# Designing a minibinder for a Methanomicrobiales zinc-binding protein

A phenylalanine sits among charged side chains on a helix of the target, a zinc-binding protein from Methanomicrobiales. A 91-residue minibinder faces this site with two helices.

Target sequence, possibly a single domain: MHLDSDTALVTCSGISNTGKLTTKVSDALHRRCPGIIECSLAARSDPEKLRDVLAHAKRIVIIDGCSDCCGRKKLKEHGYDPDIHVIATECGIVKNGMEDPRFDEIELLTSVVREKLR

Starting binder: GLKFKKIIFSENASEKFKEIMNDLAYYVVDQSKEKGLSPKETHEEFVKETKEFLERTGINLKVKEAKQDGDKILKLKIGKHKIKVEFIPEN

Here is the predicted structure of the unmutated complex.
Amino acid sequence: MHLDSDTALVTCSGISNTGKLTTKVSDALHRRCPGIIECSLAARSDPEKLRDVLAHAKRIVIIDGCSDCCGRKKLKEHGYDPDIHVIATECGIVKNGMEDPRFDEIELLTSVVREKLR
Amino acid sequence: GLKFKKIIFSENASEKFKEIMNDLAYYVVDQSKEKGLSPKETHEEFVKETKEFLERTGINLKVKEAKQDGDKILKLKIGKHKIKVEFIPEN
Repeated sequence: MHLDSDTALVTCSGISNTGKLTTKVSDALHRRCPGIIECSLAARSDPEKLRDVLAHAKRIVIIDGCSDCCGRKKLKEHGYDPDIHVIATECGIVKNGMEDPRFDEIELLTSVVREKLR
Repeated sequence: GLKFKKIIFSENASEKFKEIMNDLAYYVVDQSKEKGLSPKETHEEFVKETKEFLERTGINLKVKEAKQDGDKILKLKIGKHKIKVEFIPEN
């Protein structure tokens, strides 16, 4: 099964360039993959909302900005593991302070995640 | 500011190219809103971001022409592709 309409997307959504990147990639995926991502939210969202989303998702996707894996750690605190875990810095994106992410970085990471959703 | 309306392609373009150009339009409108850019500056930003994207990703296409037609329309020639980017004034 290469597509699932009950996919939950969780993003790190931190303040670093790579954290901001995860938020922008979520926006791009919603536009490119209509009907595939049921819900998306930041890992730092309201814990009860996060728990409800995770409990009802058939597939969990996490996008972290860097190897600190803040999103993955938060998921594990709720007793869940992701089905797909993408780390921006492992895709060749350089963590660089709090600068705004470039469009080429957004496109690269969006493409990586979309390929994994197939 | 401007909102993005749509992009019209004058010939068949791959779905991937269309998706990228649409995402670029949303990205540029968001940046323009954050920076308070005029419509003219928003069009210039779109052209700049297109050129930078093609260069950084090594895609073998060049922006050959860029013409603004009022605040609402930006026409580009990217390789063999002629595209029209349509915007809506925010008000």

All structures and binding effects here are computed, and none has been tested experimentally. Each design makes its swaps in the running best, which is initially the starting binder. Residues belong to the binder unless identified as the target's.

1. Is Glu19→Met + Leu24→Ile likely to make the binder stickier? No, it is predicted to be far less sticky. On the first helix, Glu19's salt bridge to target Arg114 gives way to methionine resting against target Arg32. Position 24 still meets target Phe103, but Ile20 no longer does. A new bridge from Lys35 to target Asp100 apparently cannot compensate.

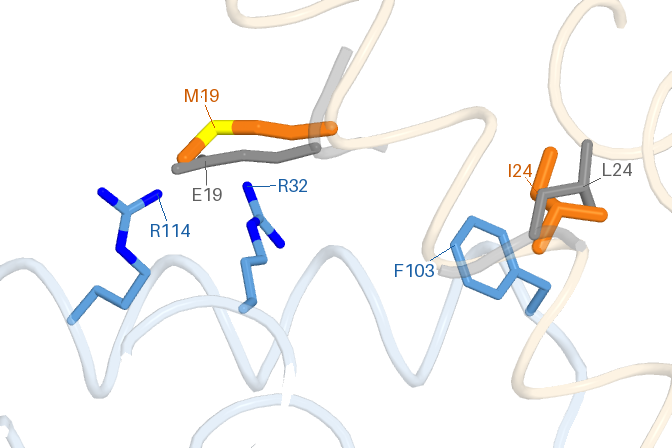
Glu19→Met + Leu24→Ile beside target Arg32, Phe103 and Arg114, with old side chains gray, new ones orange and target residues blue. These views use one predicted model apiece and draw its polar contacts as dashes; some don't hold up in repeat predictions, and the text doesn't count them.

2. Would you expect Phe53→Val + Thr57→Lys to destabilise the complex? Yes, the modelled complex is less stable. On the second helix, Phe53 lies against target Phe103, Asp104 and Glu107, whereas valine reaches only the first. Thr57 only grazes target Asp104, while lysine pairs with target Glu107. Lost packing, including Ile20's against target Phe103, may outweigh that gain.

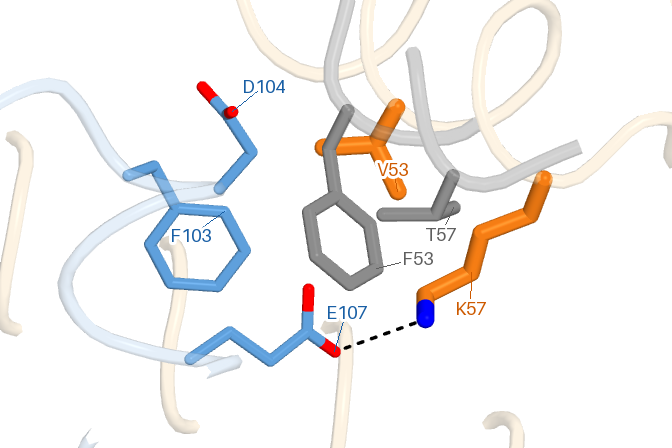
Phe53→Val + Thr57→Lys near target Phe103, Asp104 and Glu107.

3. How does Tyr27→Trp + Phe53→Ser compare with the running best in affinity? Its predicted affinity falls far short. Tyr27, on the first helix, hydrogen-bonds to the backbone of target Pro101 and nestles against target Phe103 and Ile106. Tryptophan lacks its hydroxyl, and serine removes the ring at 53. This design cannot be placed reliably on the target, and either swap could be responsible.

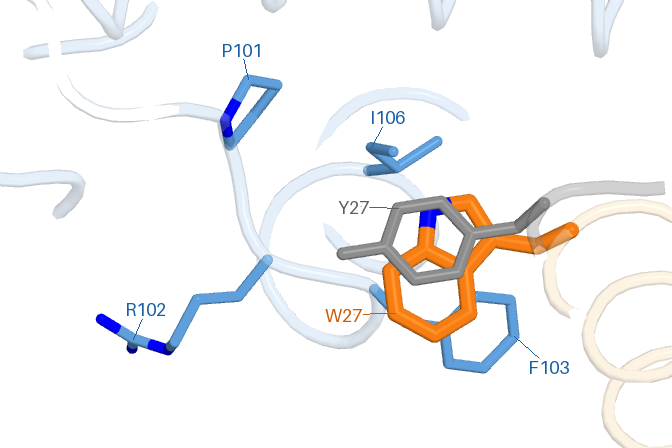
Tyr27→Trp with target Pro101, Arg102, Phe103 and Ile106.

4. Is Phe4→Tyr + Asp30→Glu harmful or helpful? Helpful, by prediction, and both swaps enter the running best. Position 4, on the first strand, has no lasting target contact either way. On the first helix, Asp30 just brushes target Lys24, while the longer glutamate forms a salt bridge with it, despite nearing the like charge of target Asp27. Extra reach is a plausible explanation, though neither swap is tested alone.

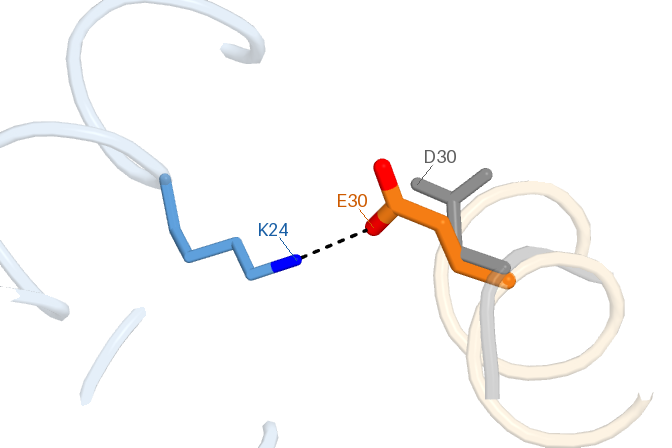
Asp30→Glu beside target Lys24.

5. If Ile20→Met + Thr57→Asn were made, would binding suffer? Yes, computed binding suffers badly. Branched Ile20 fits against target Phe103 and Glu107, but flexible methionine only skims the phenylalanine. Position 57 remains marginal to target Asp104. Phe53 also loses target Glu107, suggesting looser packing that a new bridge from Glu34 to target Lys24 cannot offset.

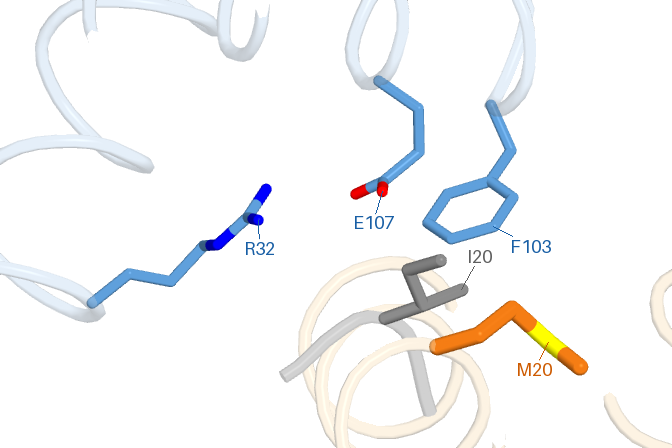
Ile20→Met near target Arg32, Phe103 and Glu107.

6. How would you characterise binding after Glu19→Gln + Asp23→Leu? It is predicted to be severely impaired. In the running best, Glu19 pairs with target Arg114, and Asp23, one helical turn along, with target Arg31 and Arg32. Neutral replacements cannot form these salt bridges, and no dependable bound arrangement emerges. Each swap's share of the loss is unknown.

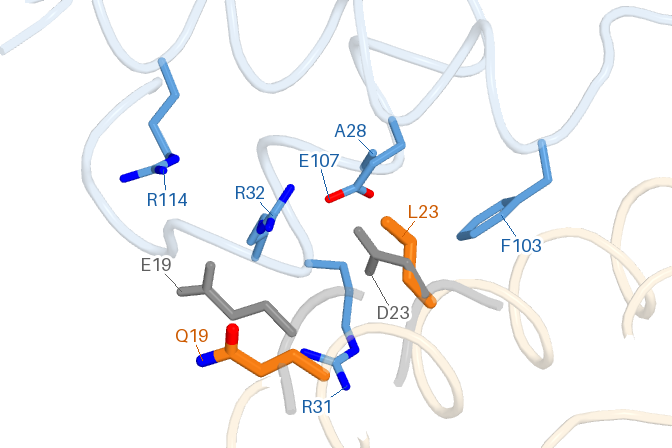
Glu19→Gln + Asp23→Leu with target Arg31, Arg32, Phe103 and Arg114.

7. Is Ile20→Leu + Leu24→Glu likely to make the binder stickier? No, much weaker binding is expected. Both original side chains touch target Phe103. The modelled binder now sits differently, with Leu20 against target Arg44, and Glu24 bridging to that arginine and touching target Ile15. The cost of burying a charge beside a nonpolar ring may drive the move.

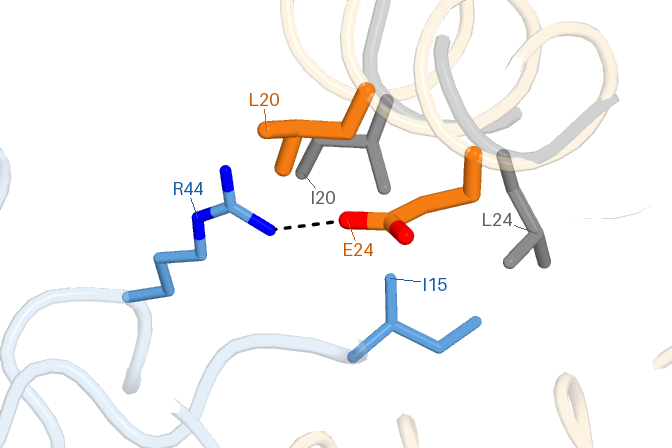
Ile20→Leu + Leu24→Glu near target Ile15 and Arg44, with the earlier binder superimposed on this design's pose.

8. Would you expect Asp23→Ser to destabilise the complex? No, predicted stability stays about the same, and the swap is not kept. Serine retains contact with target Phe103 but gives up the bridges to target Arg31 and Arg32, while Ile20 slips off target Glu107. Removing Asp23's charge from beside that same glutamate may balance the losses, or the bridges may simply contribute little.

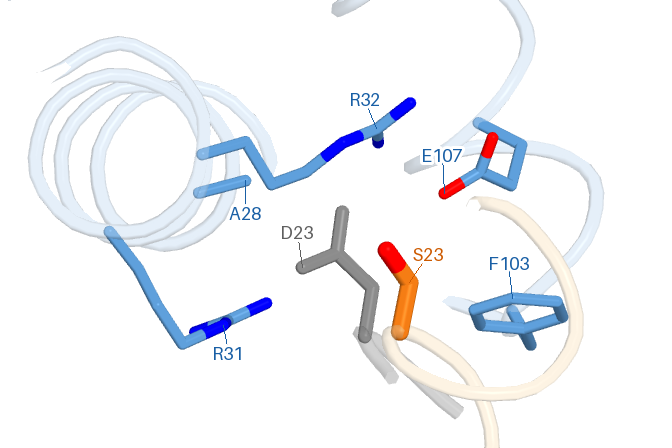
Asp23→Ser among target Arg31, Arg32, Phe103 and Glu107.

9. How does the affinity of Tyr27→Met + Phe53→Val compare with that of the running best? It is computed to be far lower. Both aromatic rings flanking target Phe103 disappear, along with the hydroxyl available to the backbone of target Pro101. These losses probably matter, but the binder's placement is too uncertain to describe new contacts.

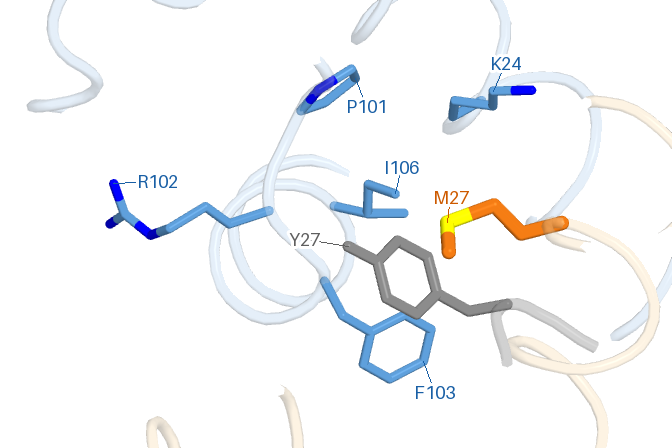
Tyr27→Met near target Lys24, Pro101, Phe103 and Ile106.

10. Is Ile20→Tyr + Tyr27→Gln harmful or helpful? Very harmful, according to the prediction. Tyrosine may crowd the space where Ile20 meets target Phe103 and Glu107, while glutamine lacks the flat ring that Tyr27 lays against target Arg102, Phe103 and Ile106. Without a trustworthy model of the complex, both explanations remain tentative.

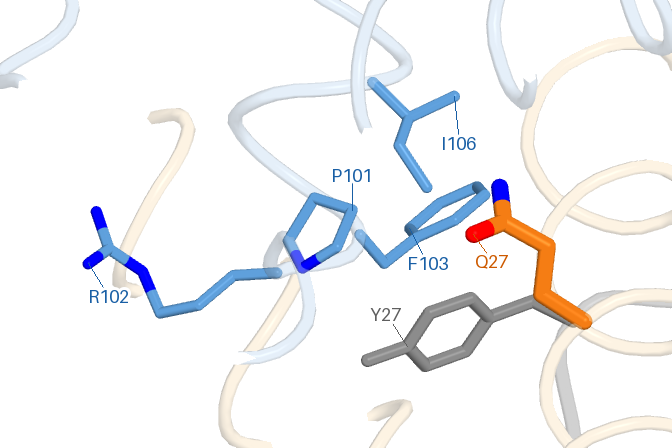
Tyr27→Gln, overlaid on the earlier design's pose, with target Pro101, Arg102, Phe103 and Ile106.

11. If Glu52→Gln + Ile88→Glu were made, would binding suffer? No, predicted binding actually improves, and both swaps are carried forward. Position 52 lies on the second helix and position 88 on the fourth strand. Neither engages the target consistently before or after, so the contacts do not explain the gain.

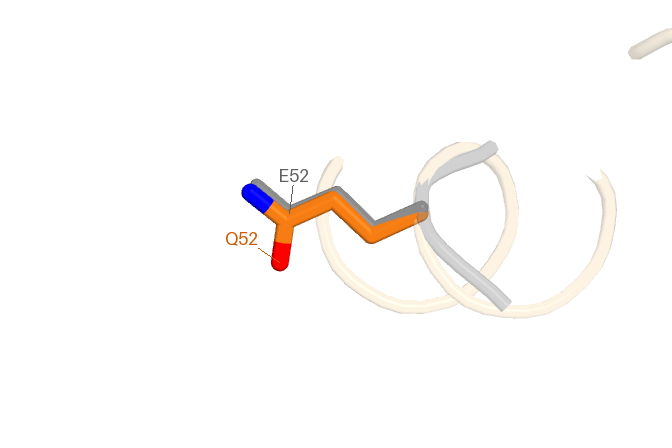
Glu52→Gln, with no target residue near enough to draw.

12. How would you characterise binding after Glu30→Gly + Phe53→Leu? It is greatly impaired in the model. Glycine forfeits the bridge to target Lys24, which Glu34 takes up, and may loosen the helix. Leucine keeps target Phe103 but misses target Asp104 and Glu107, as valine does. Glu19 and Arg56 also lose their packing against target Arg32 and Arg102, respectively.

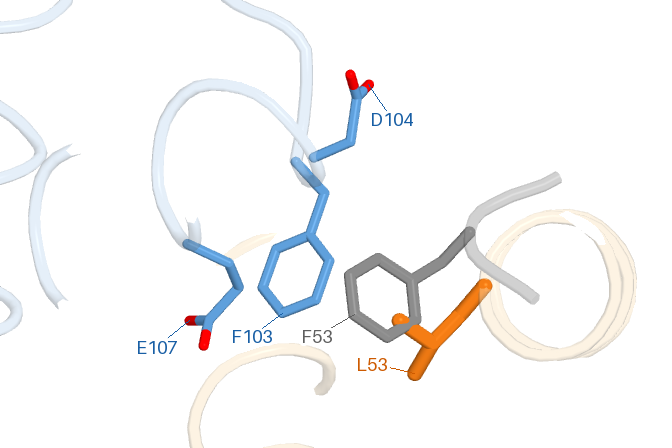
Phe53→Leu beside target Phe103, Asp104 and Glu107.

13. Is Glu34→Lys likely to make the binder stickier? Yes, it is predicted to be stickier, and this becomes the running best. Glu34, on the first helix, holds a negative charge close to target Asp100, whereas lysine forms a salt bridge with it. This lone swap probably helps by turning repulsion into attraction.

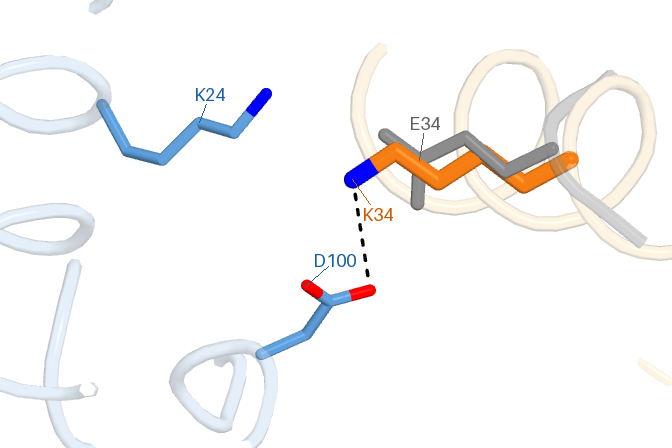
Glu34→Lys near target Lys24 and Asp100.

14. Would you expect Arg56→His to destabilise the complex? Yes, computed stability drops. Arg56, on the second helix, forms a salt bridge with target Asp104 and lies along target Arg102 despite their shared positive charge. Histidine touches and hydrogen-bonds to the aspartate but loses the arginine. Being shorter and mostly neutral, it seems a poorer partner.

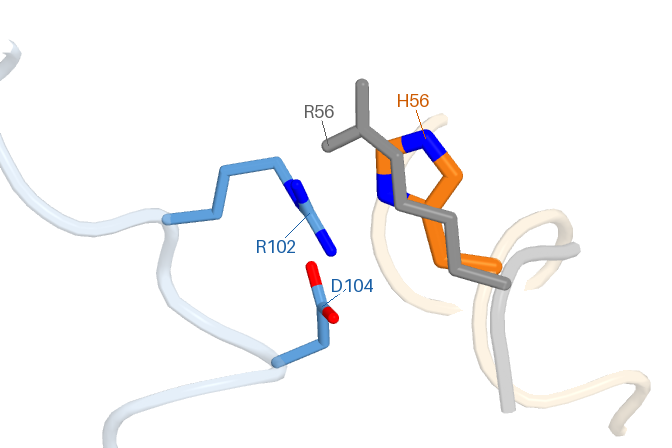
Arg56→His with target Arg102 and Asp104.

15. How does Met21→Phe + Gln31→Glu compare with the running best in affinity? It is expected to fall short. Both positions are on the first helix, and 21 makes no regular target contact in either form. Gln31 scarcely reaches target Asp100, and glutamate puts a like charge near it. Repulsion is plausible, although the bulkier Phe21 could also disturb the binder's fold.

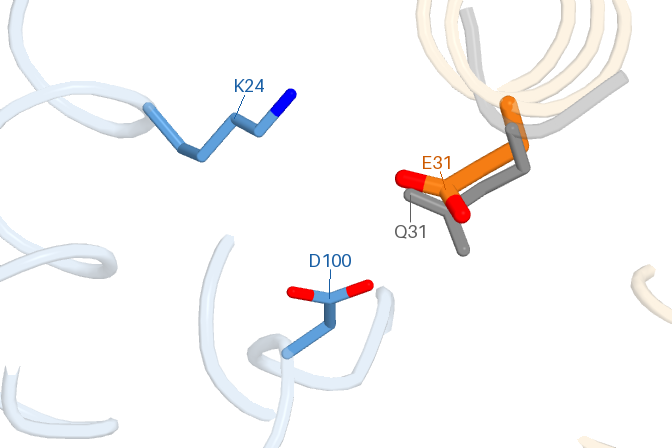
Gln31→Glu near target Lys24 and Asp100.

16. Is Tyr27→Met alone harmful or helpful? It is predicted to be very harmful. Methionine still touches target Phe103 but loses the hydrogen bond to target Pro101 and the packing against target Arg102 and Ile106. Lys34's bridge to target Asp100 also goes, suggesting that tyrosine holds this stretch of helix against the target's loop.

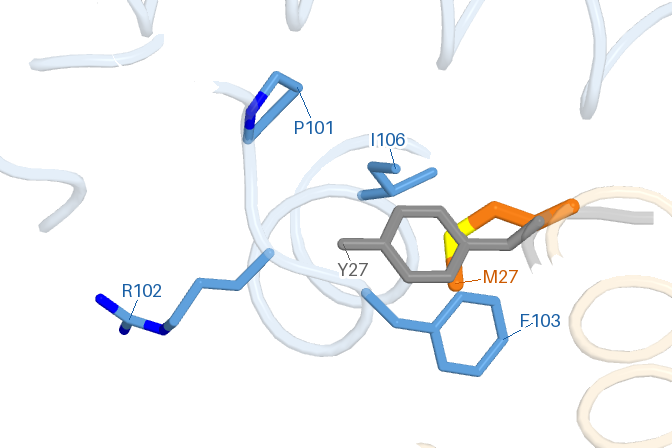
Tyr27→Met with target Pro101, Arg102, Phe103 and Ile106.

17. If Tyr26→Phe + Phe53→His were made, would binding suffer? Yes, modelled binding suffers greatly. Position 26, on the first helix, leans on target Arg31 with or without its hydroxyl. His53 keeps target Phe103 and Glu107 but loses target Asp104. Its smaller, more polar ring is the likelier cause, though the swaps are not separated.

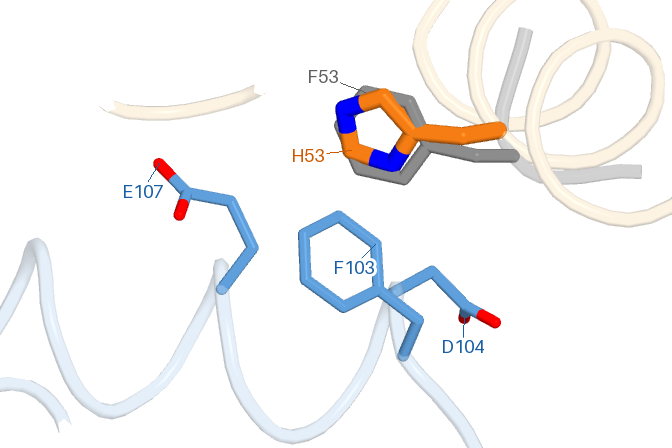
Phe53→His beside target Phe103, Asp104 and Glu107.

The overall best is design 13, which carries Phe4→Tyr + Asp30→Glu + Glu34→Lys + Glu52→Gln + Ile88→Glu. Its interface is modelled with confidence, and it is predicted to bind far better than the starting binder.

Final sequence: GLKYKKIIFSENASEKFKEIMNDLAYYVVEQSKKKGLSPKETHEEFVKETKQFLERTGINLKVKEAKQDGDKILKLKIGKHKIKVEFEPEN

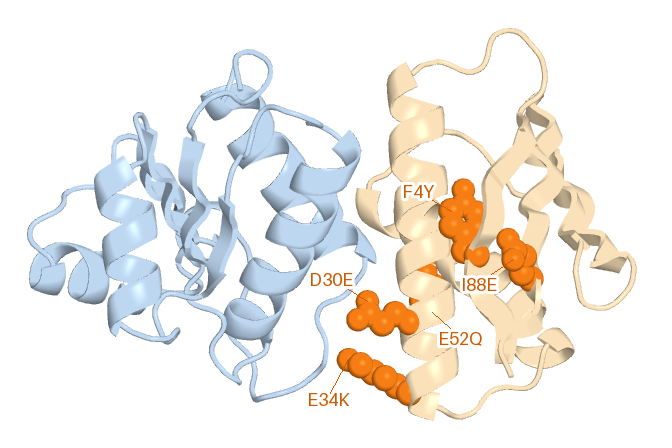
The whole final complex, with the target pale blue, the binder pale orange and side chains that differ from the start as orange spheres.

Against this target, the predictions favor a hydrophobic cradle around its Phe103, built from binder Ile20, Leu24, Tyr27 and Phe53. The evidence is clearest for tyrosine at 27, which combines broad packing with a hydrogen bond to the target's backbone. Every design replacing one of the other three also fares worse, though always with a second swap present.

Around that core, the predictions favor long, complementary charges: Lys34 for target Asp100, Arg56 for target Asp104 and probably Glu30 for target Lys24. Glu19 may be worth keeping opposite target Arg114, while position 23 tolerates serine. They argue against shrinking the aromatic residues at 27 and 53, putting charge into the cradle, placing acids near target Asp100, and giving up core packing for an extra salt bridge.